# Reviewing a nanobody interface on TsaB

This site asks a binder to cover nonpolar side chains from a helix and a neighboring strand while also accommodating exposed backbone groups and an acidic loop. Burying the first tends to pay, whereas burying the others costs energy unless they find partners. The target was TsaB, the type 1 dimerization subunit of the tRNA (adenosine(37)-N6)-threonylcarbamoyltransferase complex, from unclassified Saccharibacteria.

Target sequence: MIVLLDTSTPVCRLFFNEDDWQYANEWEAHRELAKGLLAYLQSQLTAQGKTLKDITGLVAYRGPGSFTGLRIGISVLNSLAYAAQVPIVGETGDDWRAKGIARLARGENDEIVLPEYGGEANITTPRK

Starting nanobody (VHH): EVQLVESGGGLVQAGGSLRLSCVASGITGDLTYVAWYRQPPGNERDWVATIIGRSTYYADSVKGRFTVSRDNAKNTLYLQMNSLEPEDTATYYCWDQRTDIWGQGTLVTVSS

Predicted complex (target, then binder):
């Protein structure tokens, strides 16, 4: 499954690419984000009878938004992408989930996603 | 070692149908992220269709005409191609994202 994550606000929004996941799994993380994000992801996967091994791709919301929140969320996803050897893409805009899924479906991989902290256009240059 | 082998290509008239197969060997676990690509003569390789988990995705040019499917028991990926057009003429490749392994390709020629 594809995991999609937005940590740009104090409320962590987690999505999966199955049709019934059009609504966020929301967690009011606030100051708990760094300590709890991986456990939160694992708990949501377990609720579906899945584990981290069932992750096949990752989409990270890059911002704009909270510097600290984006850095934490993106860093966790980059680490998962590396450990699991799965592709990761980063996106912006209201349609970031649809764009990210389409890029993964086409075989794209950013390898490392960087946050967009505001004001600058992001130039995505995937490493091969 | 992972190996992907495509089959089922051939010559078909426009409007016809063809089913391609891609058999994977040496795979550990299920085929969970796999795709079909095609390379038209003298052109770059184009994306056709992808399975990720239980979800399927298609290029706009083939949507509604092509269906990708998988048989996990046989470690086989399929591409059902209907309403074929001369523009579908290409060598078709399967790809496994996890291993980054490509098959050798199967040629489809759509005449007319």
């Amino acid at each position: 499954m594809i995991v999609l994550l937005d940590t740009s606000t104090p409320v962590c929004r987690l999505f999966f690419n199955e049709d019934d996941w059009q609504y966020a799994n929301e967690w009011e993380a606030h100051r708990e984000l760094a300590k709890g994000l991986l456990a939160y992801l694992q708990s949501q996967l377990t609720a579906q009878g899945k584990t981290l091994k069932d992750i096949t791709g990752l989409v990270a919301y890059r911002g704009p938004g909270s510097f600290t929140g984006l850095r934490i969320g993106i860093s966790v996803l980059n680490s998962l992408a590396y450990a699991a050897q799965v592709p990761i893409v980063g996106e912006t805009g209201d349609d970031w989930r649809a764009k990210g899924i389409a890029r993964l479906a086409r075989g794209e991989n950013d390898e490392i996603v960087l946050p967009e902290y505001g004001g600058e256009a992001n130039i995505t240059t995937p490493r091969k | 070692e992972v190996q992907l082998v495509e089959s089922g290509g051939g010559l078909v008239q426009a409007g016809g149908s063809l089913r391609l197969s891609c058999v994977a060997s040496g795979i550990t676990g299920d085929l969970t992220y796999v795709a079909w690509y095609r390379q038209p003569p003298g052109n770059e390789r184009d994306w056709v269709a992808t399975i990720i988990g239980r979800s399927t995705y298609y290029a706009d040019s083939v949507k509604g005409r092509f269906t990708v499917s998988r048989d996990n028991a046989k470690n086989t990926l399929y591409l059902q191609m209907n309403s074929l057009e001369p523009e579908d003429t290409a060598t078709y490749y399967c790809w496994d994202q996890r291993t980054d392994i490509w098959g050798q390709g199967t040629l489809v020629t759509v005449s007319s």

All structures and binding outcomes here were predicted by computer, not measured. Residues are numbered sequentially along each chain, without an antibody scheme. Each design was compared with its parent, the best design up to that point.

## CDR1 and the tip of CDR2

The first design combined T32->S and Y33->D in CDR1. T32 had grazed target T56, while Y33 lay against target T56 and P87 and hydrogen-bonded to the L104 backbone. The calculation strongly disfavored the pair. No reliable pose emerged, plausibly because a short, charged aspartate could not replace the ring's nonpolar cover, although the serine may have contributed.

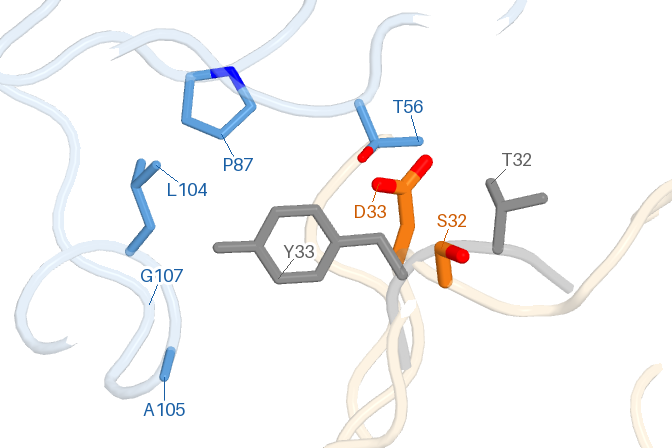
Y33->D and T32->S near target T56, P87 and L104, with old side chains in gray, new ones in orange and target residues in blue. The close-ups each come from a single predicted structure, whose polar contacts are dashed; the text counts only contacts that most of the models share.

R54->P replaced a CDR2 arginine that formed a salt bridge with target E18 but also sat near the positive target K50. It was predicted to impair binding severely, and the nanobody could not be placed with confidence. In this parent, the lost salt bridge or the stiffened loop may have been responsible.

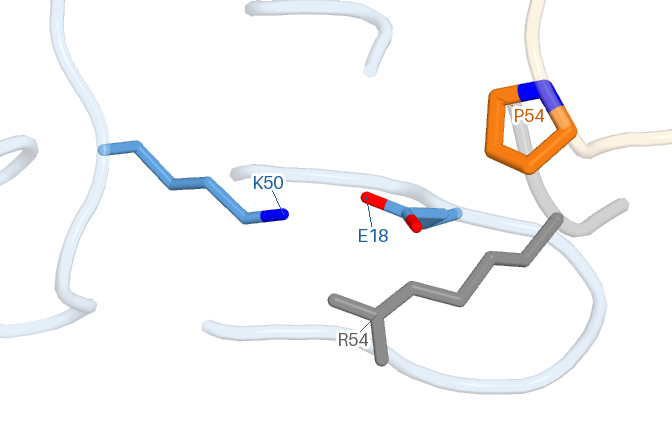
R54->P beside target E18 and K50.

R54->Y exchanged the same salt-bridging arginine for an aromatic residue. The calculation disfavored it, though less heavily than proline. The pose was again uncertain, suggesting that the charge pair mattered in the starting arrangement.

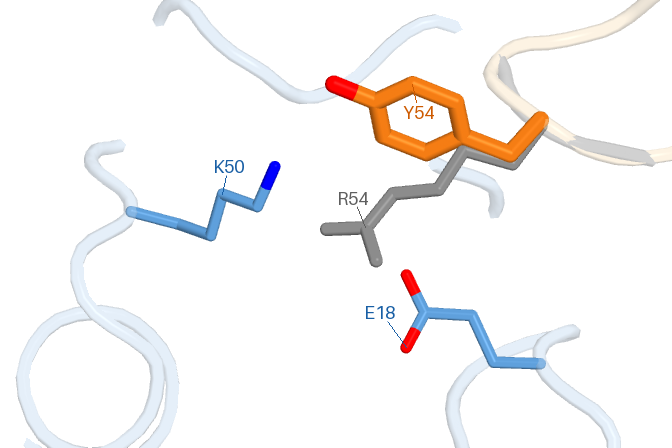
R54->Y beside target E18 and K50.

Next came Y33->W, at the ring contacting target T56, P87 and L104, together with R98->P, at a CDR3 position with no lasting contact. This design was predicted to improve binding and became the parent. The pose shifted, and W33 settled against target I2, T56 and L104, while P98 had no steady partner in this comparison. Binder I52 traded target L104 for A105, binder Y57 reached target A102, and binder Q97 gained a hydrogen bond to the target T56 backbone.

The move cost the bond from binder Y37 to the target R106 backbone, and the salt bridge from binder R54 to target E18. Broader nonpolar burial by the indole may have outweighed those losses, but neither substitution was tested alone.

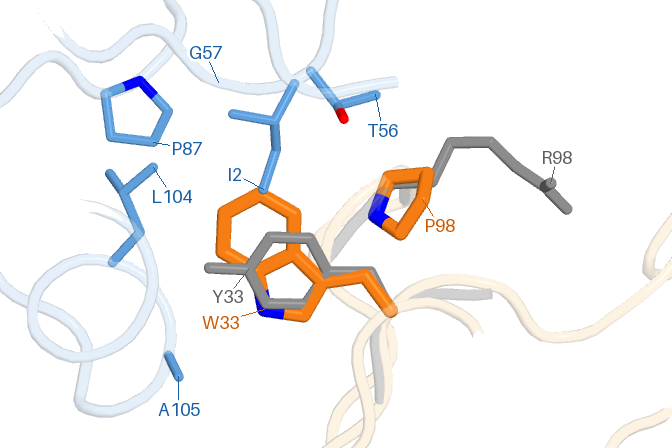
Y33->W and R98->P with target I2, T56, P87 and L104.

## The helix face and the flanking loops

Y57->H altered a CDR2 ring resting on I101, A102 and A105 of the target helix. The calculation favored it, and it was carried forward. Histidine kept the same partners, and binder I52 now reached target I101. The smaller ring perhaps let CDR2 sit closer to the helix.

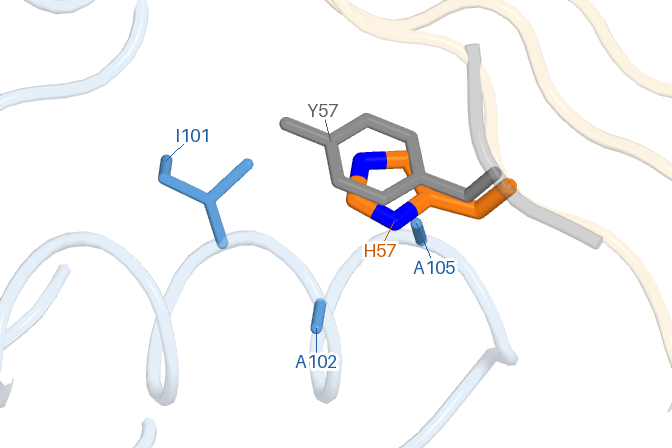
Y57->H against target I101, A102 and A105.

R54->F was paired with the reversion P98->R. In the current parent, R54 formed a salt bridge with target D20, and P98 touched target T56. Together they were predicted to impair binding greatly. No dependable pose remained, so the lost charge pair could not be separated from the change in CDR3.

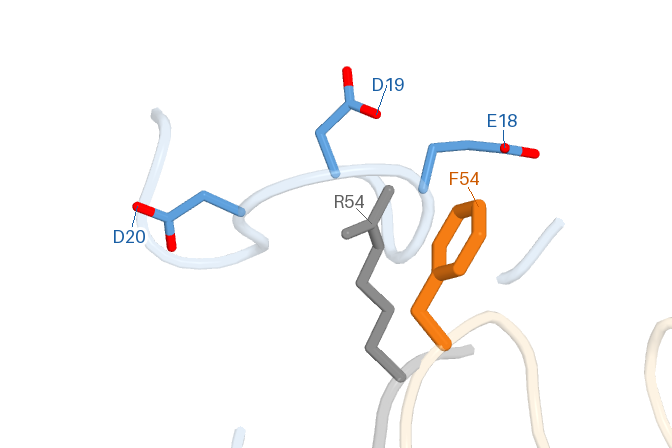
R54->F beside target E18, D19 and D20.

Another design introduced T32->M, G53->D and H57->E. T32 had no stable contact, G53 brushed target N17, and H57 covered the helix at target I101, A102 and A105. The combination was heavily disfavored by the calculation and gave no convincing complex. One carboxylate facing nonpolar helix residues and another near the acidic loop were both plausible liabilities.

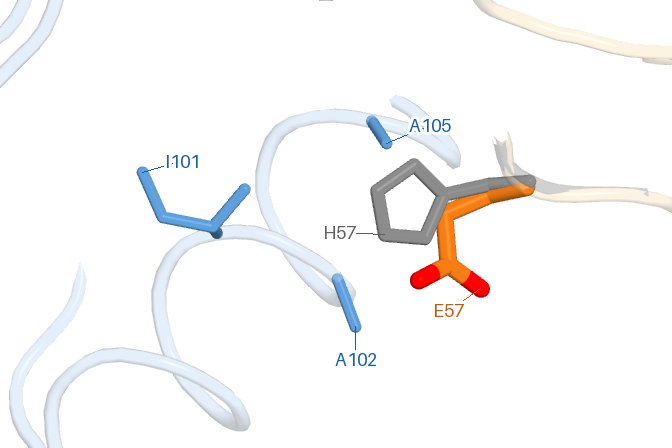
H57->E against target I101, A102 and A105.

In CDR3, Q97->L and P98->E changed two neighbors of target T56: glutamine had bonded to its backbone, and proline had leaned on it. A large impairment of binding was predicted, with no trustworthy pose. Glutamate may have loosened the loop or brought unwelcome charge near target D54, and leucine offered no polar group.

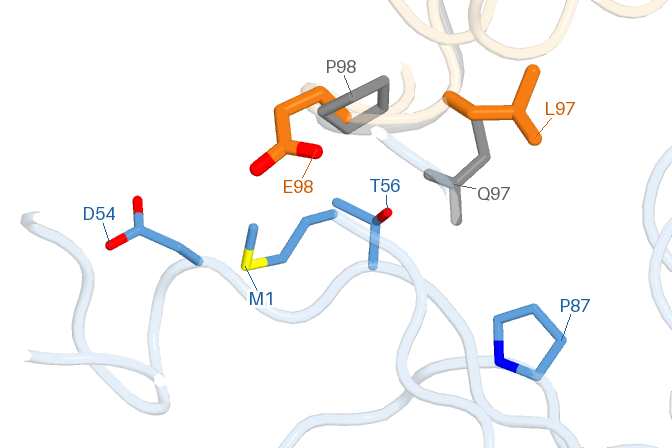
Q97->L and P98->E near target M1, D54, T56 and P87.

T32->H, R54->P and Q97->R changed all three CDRs at once. T32 had lacked a steady partner, R54 paired with target D20, and Q97 bonded to the target T56 backbone. The calculation favored this design, which became the parent. H32 lay against target M1 and T56 and hydrogen-bonded to the latter, P54 fitted against target N17, E18 and D19, and R97 rested on target P87.

These contacts apparently repaid the polar interactions given up, though no single substitution could be credited. R54->P had been strongly disfavored in the starting design, so its value probably depended on the shifted pose or on its companions.

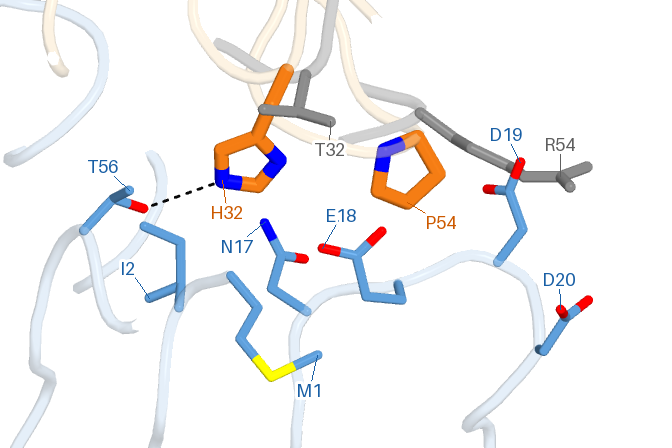
R54->P and T32->H with target M1, N17, E18, D19 and T56.

H57->R put a long cation in place of the ring on target I101, A102 and A105. It was predicted to impair binding sharply, and the pose became uncertain. Taken with tyrosine, histidine and glutamate, this suggested that the patch suited a compact, largely neutral ring better than a flexible charged chain.

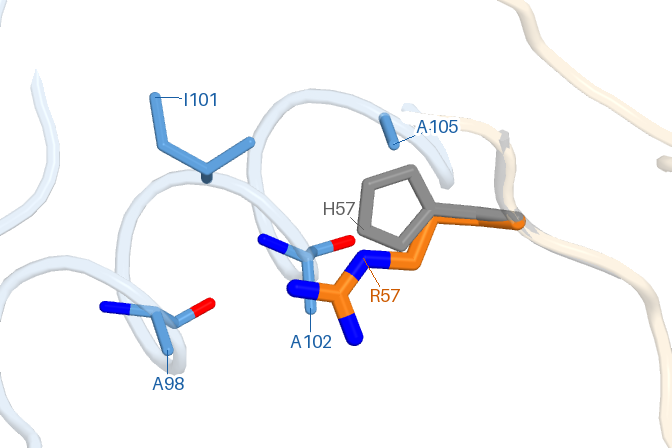
H57->R near target A98, I101, A102 and A105.

P54->R and S55->D replaced the proline lying along target N17, E18 and D19 and a serine that skimmed target I101. The calculation strongly disfavored them. Yet R54 contacted target D19 and bonded to the E18 and D19 backbone, while D55 lightly touched target N17, W21 and I101. These contacts did not explain the result, though stripping water from an unpaired aspartate was one possible cost.

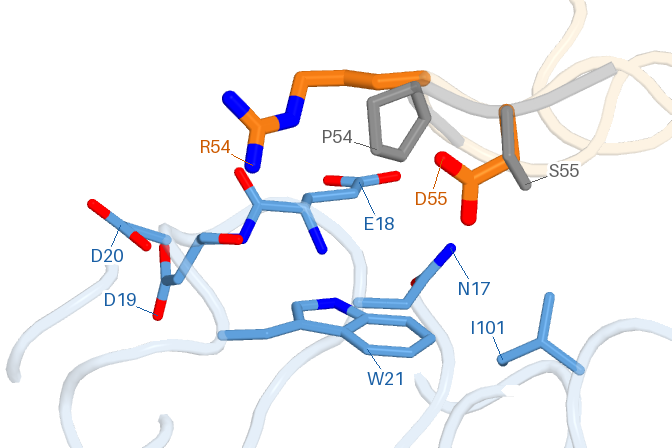
P54->R and S55->D among target N17, E18, D19, W21 and I101.

## The patch between strand and helix

W33->S, T50->Y and I52->Y redistributed bulk across the center of the interface. W33 had covered target I2, T56, P87 and L104; T50 touched target A105 and bonded to its backbone; I52 bridged target I2 and I101. The design was predicted to impair binding severely and had no reliable pose. Serine probably left a hollow, while the tyrosines may have crowded the helix.

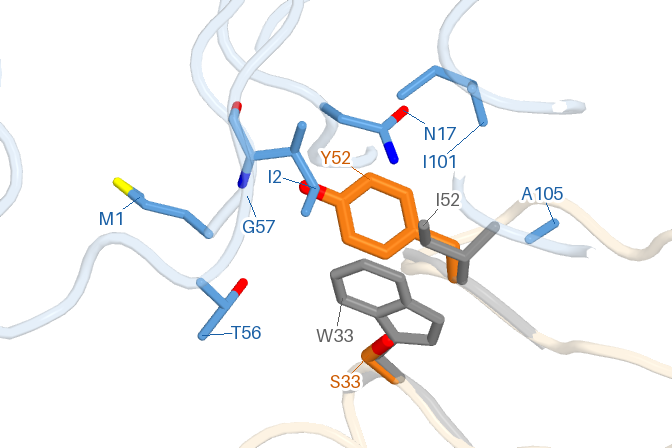
I52->Y and W33->S with target I2, T56, I101 and A105.

I52->W and G53->N enlarged both the residue between target I2 and I101 and the glycine grazing target N17. This pair was disfavored by a wide margin in the calculation. With no credible pose to inspect, overcrowding or lost glycine flexibility remained conjectures.

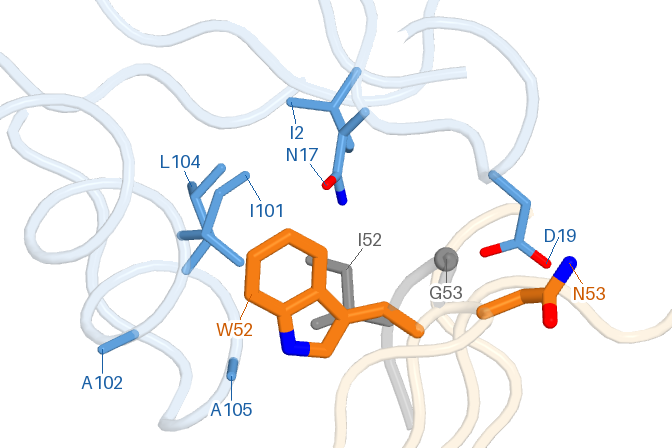
I52->W and G53->N near target I2, N17 and I101.

H32->W and W33->F kept both CDR1 positions aromatic. H32 had engaged target M1 and T56, and W33 had spanned target I2, T56, P87 and L104. Predicted binding was greatly impaired. W32 touched target M1 and I2, F33 kept only target I2 and L104, and binder P54 lost target D19. Neither ring held target T56 any longer, which likely contributed.

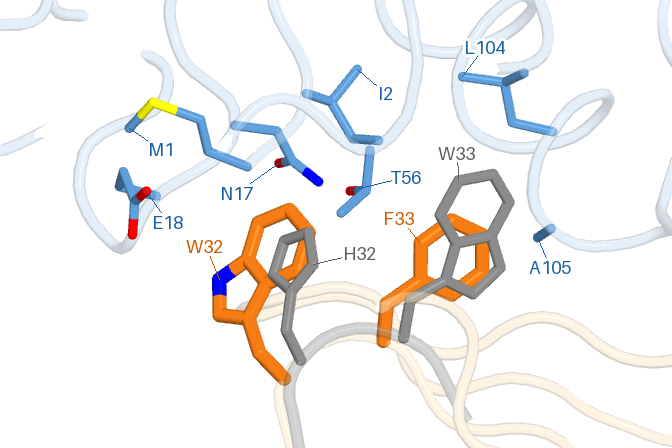
H32->W and W33->F with target M1, I2, T56 and L104.

I52->N and S55->D made CDR2 more polar, where isoleucine had contacted target I2 and I101 and serine had just reached the latter. The calculation weighed heavily against the pair and found no settled pose. Polar groups probably suited this nonpolar surface poorly, although S55->D was never examined alone.

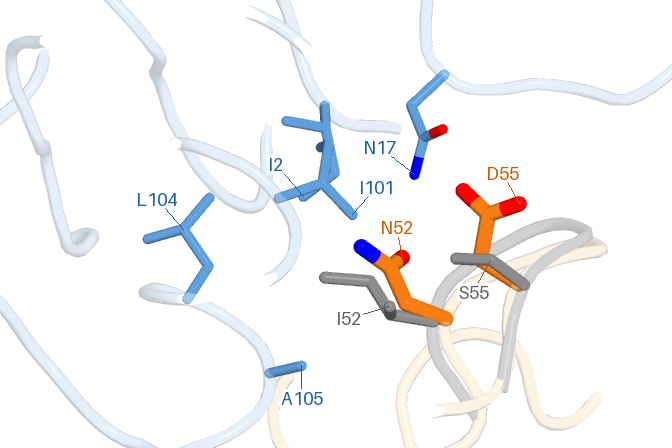
I52->N and S55->D near target I2, N17 and I101.

H32->S and W33->V shrank the two rings covering target M1, I2, T56, P87 and L104. They were predicted to impair binding substantially. The complex was no longer well defined, presumably because the short side chains could not span that surface.

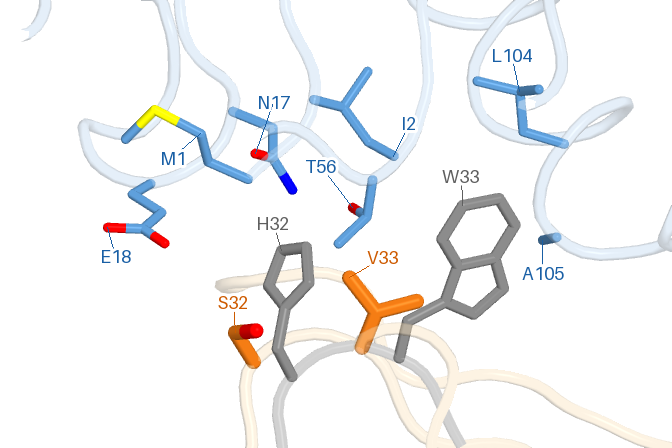
W33->V and H32->S with target M1, I2, T56 and L104.

T50->V swapped a hydroxyl for a methyl group on the residue that touched target A105 and bonded to its backbone. The calculation strongly disfavored it, leaving no secure pose. Because valine nearly matches threonine in shape, the lost hydrogen bond was the likeliest cause.

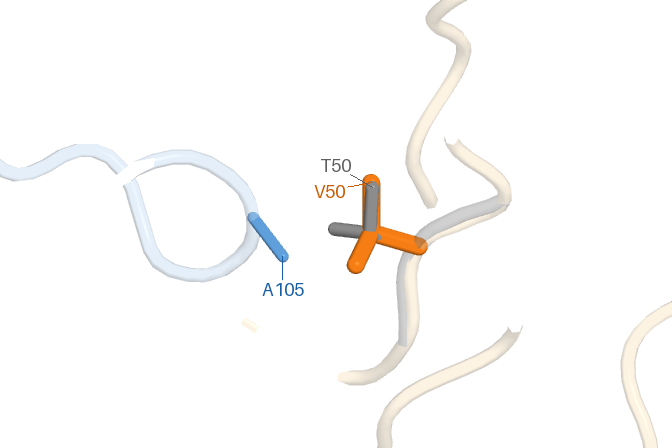
T50->V beside target A105.

I52->V trimmed the side chain between target I2 and I101, while P54->Y replaced the proline against target N17, E18 and D19. A large loss of binding was predicted, and the nanobody's placement was uncertain. Looser packing, a reshaped loop or both could have been responsible.

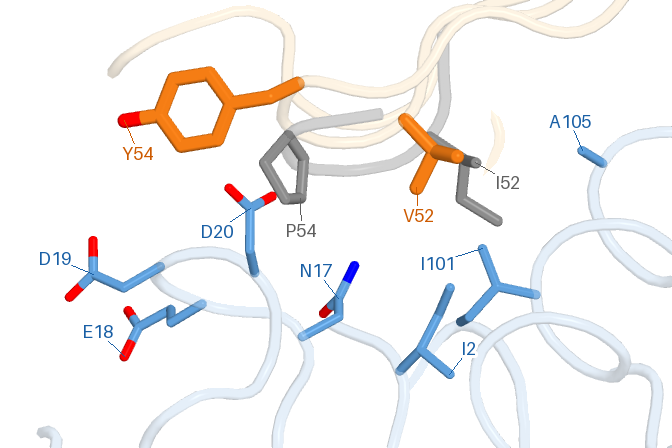
I52->V and P54->Y with target I2, N17, E18, D19 and I101.

## The assembled interface

The best design carried T32->H, Y33->W, R54->P, Y57->H, Q97->R and R98->P, and was predicted to bind far better than the starting nanobody.

Final sequence: EVQLVESGGGLVQAGGSLRLSCVASGITGDLHWVAWYRQPPGNERDWVATIIGPSTHYADSVKGRFTVSRDNAKNTLYLQMNSLEPEDTATYYCWDRPTDIWGQGTLVTVSS

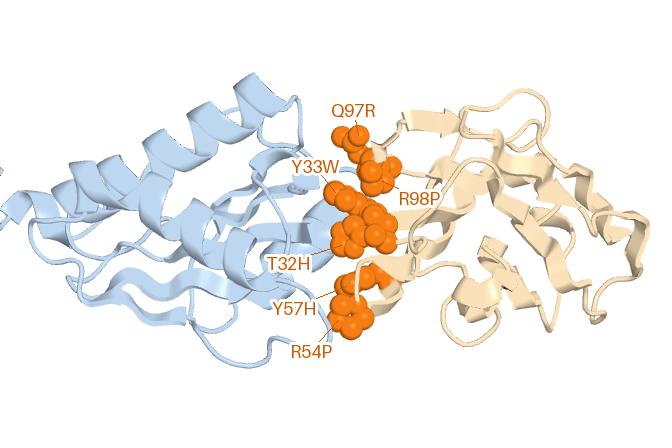
The whole final complex, with the target in pale blue, the binder in pale orange and side chains that differ from the start as orange spheres.

The predictions favored a closely fitted nonpolar center: a broad tryptophan at binder position 33 over target I2, T56, P87 and L104, isoleucine at 52 between target I2 and I101, and a compact histidine at 57 on the helix. Binder W47 and T50 supplied hydrogen bonds to the target A105 backbone. Single substitutions gave the clearest support to the hydroxyl at binder position 50 and the ring at 57.

At the binder's rim, the calculation favored H32 bonding to target T56, P54 against the acidic loop, R97 on target P87 and P98 on target T56, though each arrived in a combination. It argued against long charged residues at binder position 57 and against removing the hydroxyl at 50. Less directly, it also disfavored shrinking position 33, changing the size or polarity of 52, and adding acidic side chains to the binding loops.